Side-chain changes in a nanobody against FliW

The nanobody covers a surface of FliW, a flagellar assembly factor from Moorella thermoacetica, that combines a hydrophobic helical patch, an exposed strand edge and a stretch rich in proline and alanine, with several aspartates among them. All structures and binding effects described here come from computation, not from measurement.

Target sequence: MQVMTSRFGTLEINPSDLLHFPQGIPAFEHLKEFFFYPIPENPAFTWLQAAADPEVAFLLVDPFLFFPGYAVDLPARLQEELAIKDPADALVYAVVTIPDGDIRRATANLVGPIIINPTVRLGMQLILEGTKYTTRHQLFKESFSDDESIPSSGGNEG

Starting nanobody: EVQLVESGGGVVQPGGSLRLSCAASGFTFSRFSMYWYRQAAGIERELIASISRSGSPFYVDSVKGRFTISRDNSENTMYLQMNSLRAEDTGLYYCARPNSRRREPDDGRTILGLYWGQGTLVTVSS

Predicted complex (target, then binder):
């Protein structure tokens, strides 16, 4: 099938590669079908492209790569809804935001993971309750403007 | 039961090479992404490399060009070939995979996170 995308042009997609999101994704509840579009030069990341809307795609990351202590508490009803019966039935992704295109400032949404059962090709975005996670966990650690210059060694500082 | 058993660690000189293995059992190895992490003394575990279900590798910058991750699904084993070793590569090396386990007490909820091996020690010193 042909799918139009704003980022990747017109693509030929096998219908068996479509992922069904019965509830859509928050703010995009009308979009029910998505597919992965890989990033070969950076395989930690992948696009999740809406089949019906060329402008809608989410950048996803494997959250365990950057957050080894990350854990998702999955309610029984959602396990049943996604037909999750085996650890291999649950892929976990975090949505990435890149402010102003600056990859150094990229953040991951750990409170709202996307859970995909690749066996039956079902997905949803889960909103975690009662956790320490937020929508903006930095992927890359860096010191910037909030770092007061406590170390004052060096000739210029006097 | 799920087991991840690392081996191949040891003491080497700077510039030397080691090959680590992660032998997996108790699950369908080919259906999982796999990860290598390293923990130096006084530091949190840090990602070194990962390999997808389809065999696509990912490396952190500090090891690119020196380390190669691979997997052999017929042997249920992941490998880490480490070349041009440096003193800062010293640490405990862990393999990991995604896990799913029931929450305690059992209320029907499941926790999705990482399952860790026991680690293998690599010491790079003269």
């Amino acid at each position: 099938m042909q799918v139009m995308t704003s980022r990747f042009g017109t693509l030929e997609i096998n219908p068996s590669d479509l992922l069904h999101f019965p509830q859509g994704i928050p703010a995009f509840e009308h979009l029910k079908e998505f597919f992965f579009y890989p990033i070969p030069e950076n395989p930690a990341f992948t696009w999740l492209q809406a089949a019906a809307d060329p402008e809608v795609a989410f950048l996803l990351v494997d959250p365990f790569l950057f957050f080894p202590g990350y854990a998702v508490d999955l309610p029984a009803r959602l396990q049943e809804e996604l037909a999750i019966k085996d650890p291999a039935d649950a892929l976990v992704y975090a949505v990435v935001t890149i402010p102003d295109g600056d990859i150094r400032r990229a953040t991951a949404n750990l409170v709202g993971p996307i859970i995909i059962n690749p066996t039956v090709r079902l997905g949803m975005q889960l909103i975690l309750e009662g956790t320490k996670y937020t929508t903006r966990h930095q992927l890359f650690k860096e010191s910037f403007s909030d770092d007061e210059s406590i170390p004052s060694s060096g000739g210029n500082e006097g | 039961e799920v087991q991840l058993v690392e081996s191949g660690g040891g003491v080497v000189q700077p510039g030397g090479s080691l090959r680590l293995s992660c032998a997996a059992s108790g699950f369908t190895f080919s259906r999982f992404s796999m990860y290598w992490y390293r923990q130096a003394a006084g530091i949190e575990r840090e990602l070194i490399a990962s390999i997808s279900r389809s065999g696509s590798p990912f490396y952190v910058d500090s090891v690119k060009g020196r380390f190669t991750i691979s997997r052999d699904n017929s042997e249920n084993t992941m490998y880490l070939q480490m070349n041009s070793l440096r003193a800062e590569d010293t640490g405990l090396y862990y393999c990991a995979r995604p896990n799913s386990r029931r929450r305690e007490p059992d209320d029907g909820r499941t926790i999705l996170g990482l399952y860790w091996g026991q680690g293998t020690l690599v010491t790079v010193s003269s």

Numbering runs sequentially along each chain and follows no antibody scheme. At the start, binder Tyr35, Tyr37, Leu47, Phe58, Leu114 and Trp116 surround the patch formed by target Phe64, Leu65 and Pro68. The CDR3 backbone pairs with target Val72 and Leu74, while binder arginines meet target Asp73 and Asp89. Each round modifies the best design so far, called the parent sequence.

Round 1 tries Phe58→Ala + Leu112→Tyr + Gly113→Trp, and predicted affinity is far lower. In the parent sequence, Phe58 rests on target Ala44 and Leu65, and Leu112 sits among target Val72, Ala90, Val92 and Ile115. The variant cannot be placed reliably on FliW, so its contacts are unknown. Removing one ring while crowding two into CDR3 may spoil the fit, but no single change can be blamed.

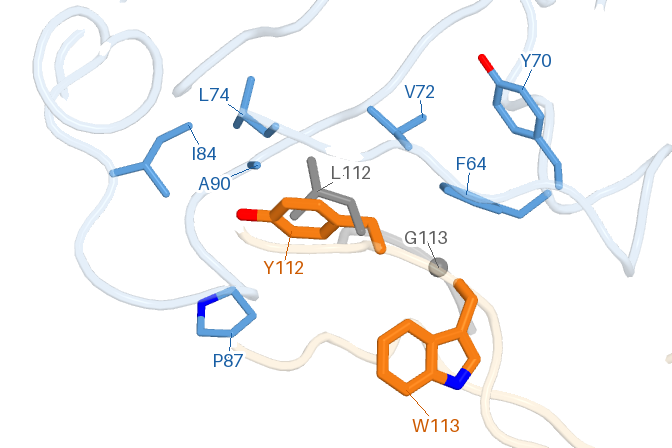
Leu112→Tyr and Gly113→Trp near target Phe64, Tyr70, Val72 and Ala90, with old side chains gray, new ones orange and target residues blue. Only one of the repeated predictions is pictured each time, with dashes for its possible hydrogen bonds; the discussion ignores those that don't recur across predictions.

In round 2, Phe58→Trp alone gives much lower predicted affinity. This CDR2 side chain keeps target Ala44, adds Pro43 and hydrogen-bonds to Asn42, but leaves Leu65. Binder Arg109 also stops packing against target Asp73 and Pro75. The larger ring probably fits the edge of the hydrophobic patch less well, despite its new contacts.

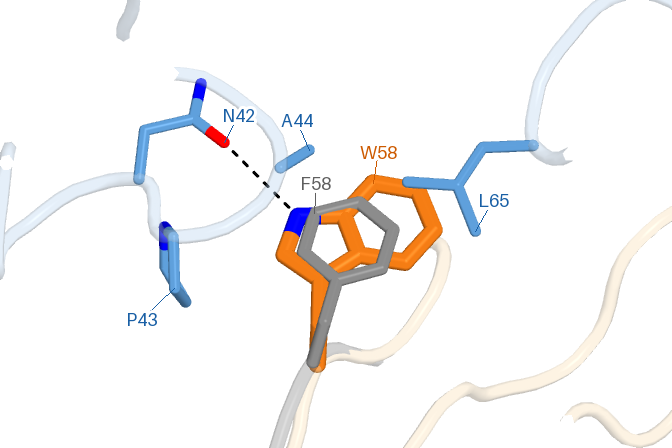
Phe58→Trp beside target Asn42, Pro43, Ala44 and Leu65.

Round 3 makes Gly113→Leu in CDR3. Predicted affinity is lower. The glycine only grazes target Phe64, Tyr70 and Ala71, whereas leucine packs against Ala71. Binder Arg109 loses its contact with target Pro75, which suggests that the added bulk nudges the loop.

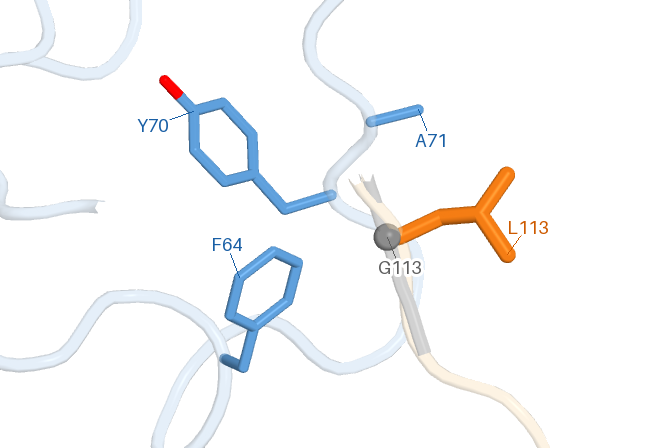
Gly113→Leu with target Phe64, Tyr70 and Ala71.

With Gly113→Ser in round 4, predicted affinity is higher, and the variant becomes the parent sequence. Serine also reaches target Ala71. Elsewhere, binder Arg31 gains a salt bridge to target Asp86, and binder Gly108 loses its backbone hydrogen bond to target Gln79. Since leucine touches the same alanine, the likely advantage is that serine fills a narrow space without crowding it.

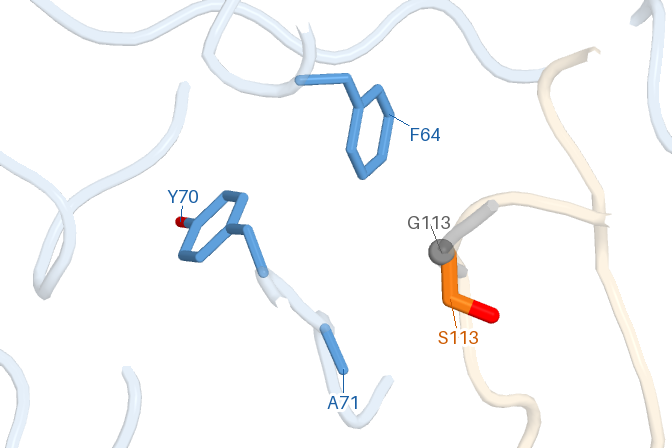
Gly113→Ser with target Phe64, Tyr70 and Ala71.

Round 5, Leu114→Pro, lowers predicted affinity sharply. Leucine spans target Phe64 and Pro68, while proline reaches only Phe64. Proline also restricts the backbone and removes an amide hydrogen, so it may distort the end of CDR3 as well as cover less of the patch.

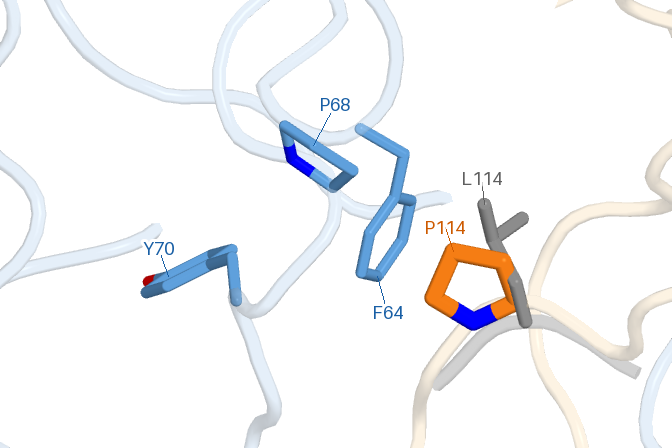
Leu114→Pro near target Phe64, Pro68 and Tyr70.

Round 6 introduces Leu112→Trp, leaving predicted affinity about the same. The backbone hydrogen bond to target Val72 survives. The side chain keeps target Ala90 and trades Val72, Val92 and Ile115 for Leu74, Ile84 and Pro87. This looks like an even exchange of hydrophobic contacts, and leucine stays.

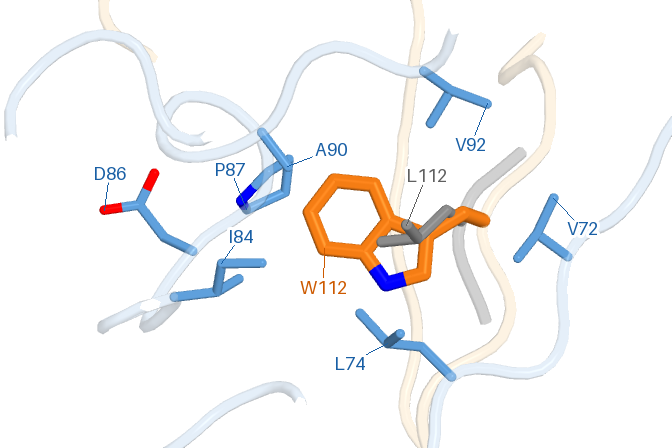
Leu112→Trp among target Val72, Leu74, Ile84, Pro87, Ala90 and Val92.

After Pro57→Trp in round 7, predicted affinity is essentially unchanged. Either residue at this CDR2 position merely brushes target Pro43, so the large ring apparently finds little to bury. The change is not kept.

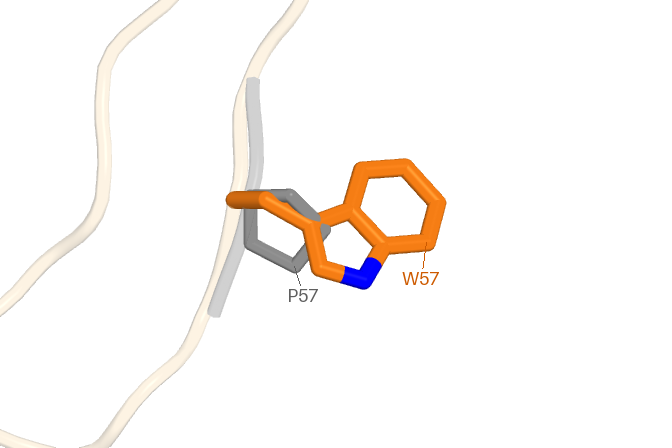
Pro57→Trp, with no target residue near enough to draw.

Round 8 tests Pro98→Leu, and predicted affinity is slightly higher. Proline at this CDR3 position hardly reaches target Pro87, but leucine lies against target Phe64 and Ala90, plausibly linking two nonpolar parts of the site. Binder Arg53 gains a hydrogen bond to the backbone of target Ala88, and binder Gly108 regains its bond to target Gln79. However, binder Leu112 leaves target Ala90 and Val92, and the salt bridge to target Asp86 goes, which may limit the benefit. Leu98 joins the parent sequence.

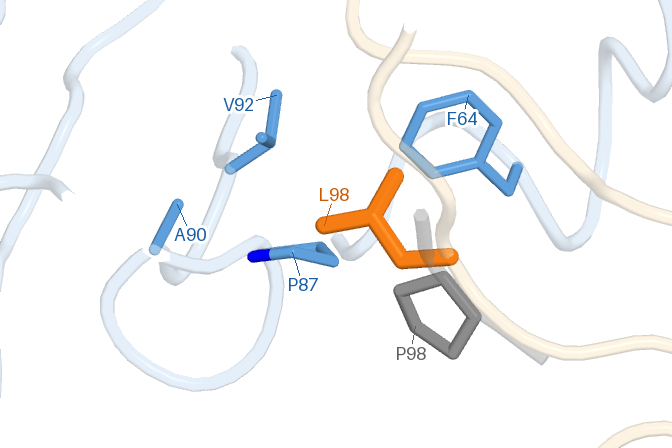
Pro98→Leu with target Phe64, Pro87, Ala90 and Val92.

Round 9 combines Arg53→Ile + Gly108→Tyr + Thr110→Asn and yields lower predicted affinity. In CDR2, isoleucine gives up the bond to target Ala88 and finds no lasting contact. In CDR3, Tyr108 and Asn110 preserve the hydrogen bonds to target Gln79 and Leu74, although neighbouring Arg109 stops packing against target Asp73 and Pro75. Position 53 shows the clearest local loss, but this round cannot separate the changes.

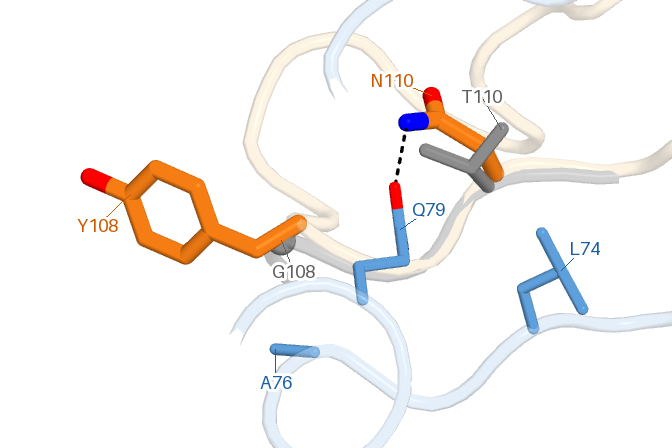
Gly108→Tyr and Thr110→Asn near target Leu74, Ala76 and Gln79.

Thr110→Gln, in round 10, makes no appreciable difference to predicted affinity. The backbone still pairs with target Leu74, and the side chain now leans on target Gln79 instead of hydrogen-bonding to it. That side-chain bond therefore seems replaceable. The parent sequence keeps threonine.

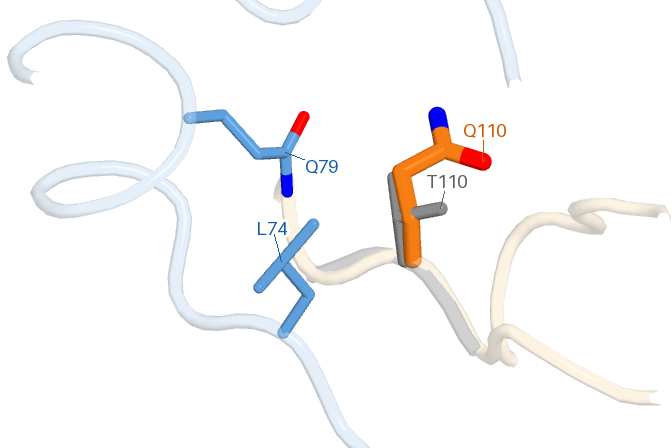
Thr110→Gln beside target Leu74 and Gln79.

Round 11 makes Tyr59→Gln, and predicted affinity holds roughly level. Neither residue at this CDR2 position keeps a consistent contact with FliW, which fits the neutral result. Tyrosine is retained.

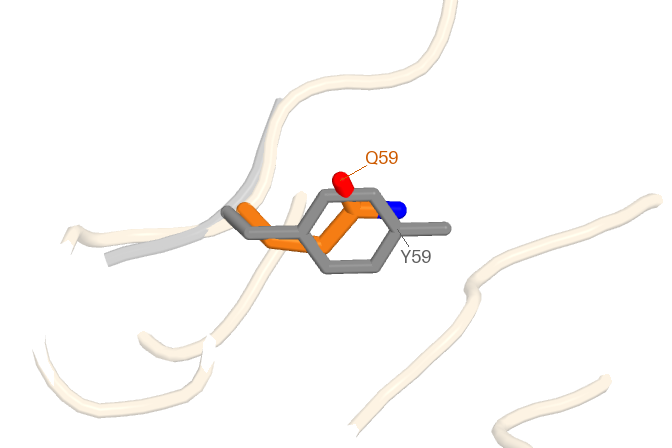
Tyr59→Gln, with no target residue within drawing distance.

Round 12 takes Arg53→Ile on its own, and predicted affinity is probably lower. The hydrogen bond to the backbone of target Ala88 again disappears with nothing in its place. Isoleucine lacks both the reach and the side-chain donors of arginine, which may account for part of round 9 as well. Arginine stays.

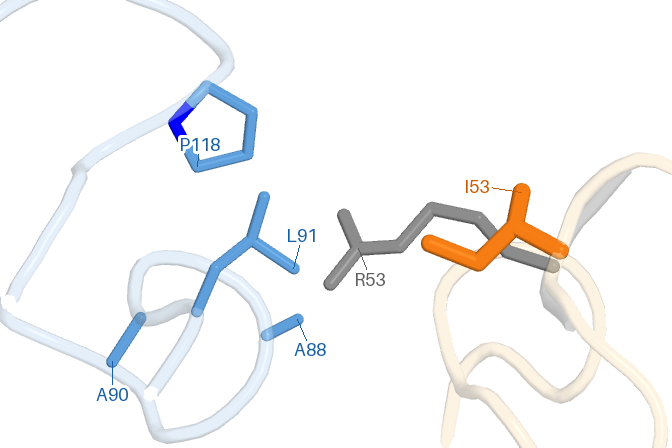
Arg53→Ile near target Ala88, Ala90, Leu91 and Pro118.

For Gly108→Lys + Thr110→Phe + Leu114→Arg in round 13, predicted affinity is far lower. No dependable model of the complex emerges, so there are no new contacts to compare. In the parent sequence these positions hold target Gln79, Leu74, Phe64 and Pro68. Putting a charge where Leu114 covers nonpolar surface is a plausible cause, though the other changes may contribute.

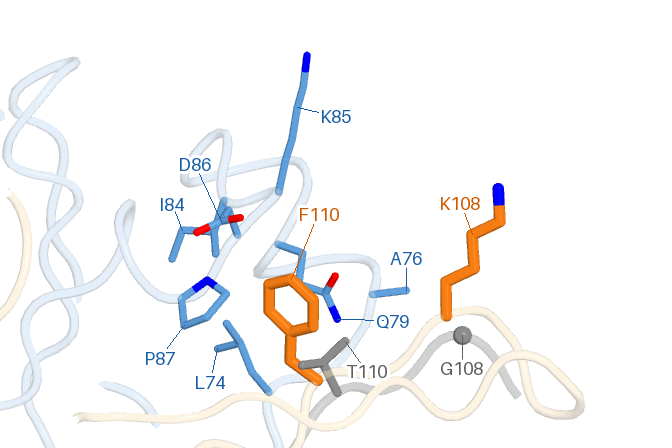
Gly108→Lys and Thr110→Phe near target Leu74, Ala76, Gln79 and Ile84.

Round 14 brings Asn99→Gly + Gly108→Ser + Thr110→Leu, with slightly higher predicted affinity. Position 99 still only skims target Pro87, and Ser108 keeps the backbone bond to target Gln79. Leu110 remains paired with target Leu74 and replaces the side-chain hydrogen bond to Gln79 with packing. Binder Arg53 loses its bond to target Ala88, though in this design it lies against target Leu91 and Pro118. The contacts do not clearly explain the gain, and the changes are carried forward together.

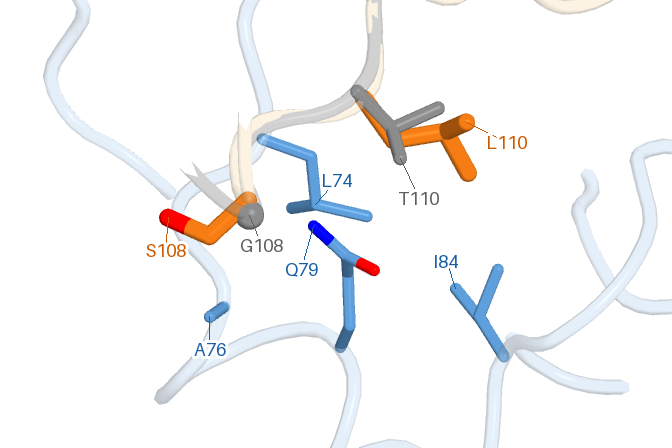
Gly108→Ser and Thr110→Leu with target Leu74, Ala76, Gln79 and Ile84.

The best design overall carries Pro98→Leu + Asn99→Gly + Gly108→Ser + Thr110→Leu + Gly113→Ser. Its predicted affinity is far higher than that of the starting nanobody, and its interface is modelled with confidence.

Final sequence: EVQLVESGGGVVQPGGSLRLSCAASGFTFSRFSMYWYRQAAGIERELIASISRSGSPFYVDSVKGRFTISRDNSENTMYLQMNSLRAEDTGLYYCARLGSRRREPDDSRLILSLYWGQGTLVTVSS

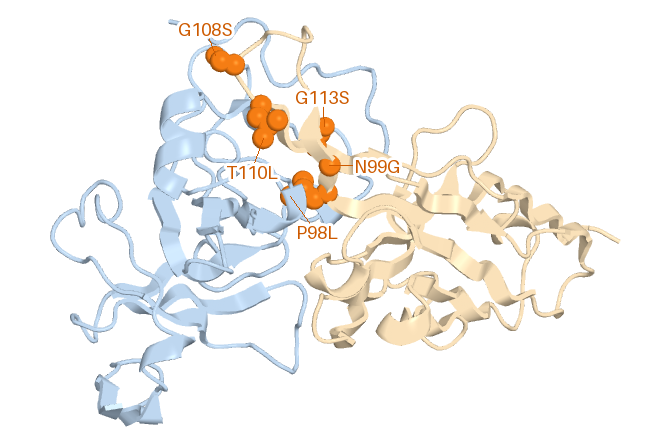
The whole final complex, with FliW pale blue, the nanobody pale orange and side chains that differ from the start as orange spheres.

Against FliW, the predictions favor aromatic and aliphatic cover over target Phe64, Leu65 and Pro68, supplied by binder Tyr35, Tyr37, Leu47, Phe58, Leu98, Leu114 and Trp116. They favor a CDR3 whose backbone at 110 and 112 pairs with target Leu74 and Val72. The side chains there have some latitude: threonine, glutamine or leucine at 110, and leucine or tryptophan at 112. A small serine suits binder position 113. The best model also keeps binder Arg31 against target Asp89 and binder Arg103 and Arg109 against target Asp73, and arginine is probably preferable to isoleucine at binder position 53.

The predictions disfavor tryptophan at binder position 58, bulk at 113 and proline at 114. Alanine at 58 and a charge at 114 are suspect too, though they appear only in combinations. Changes at 57 and 59, which scarcely meet the target, bring no predicted benefit.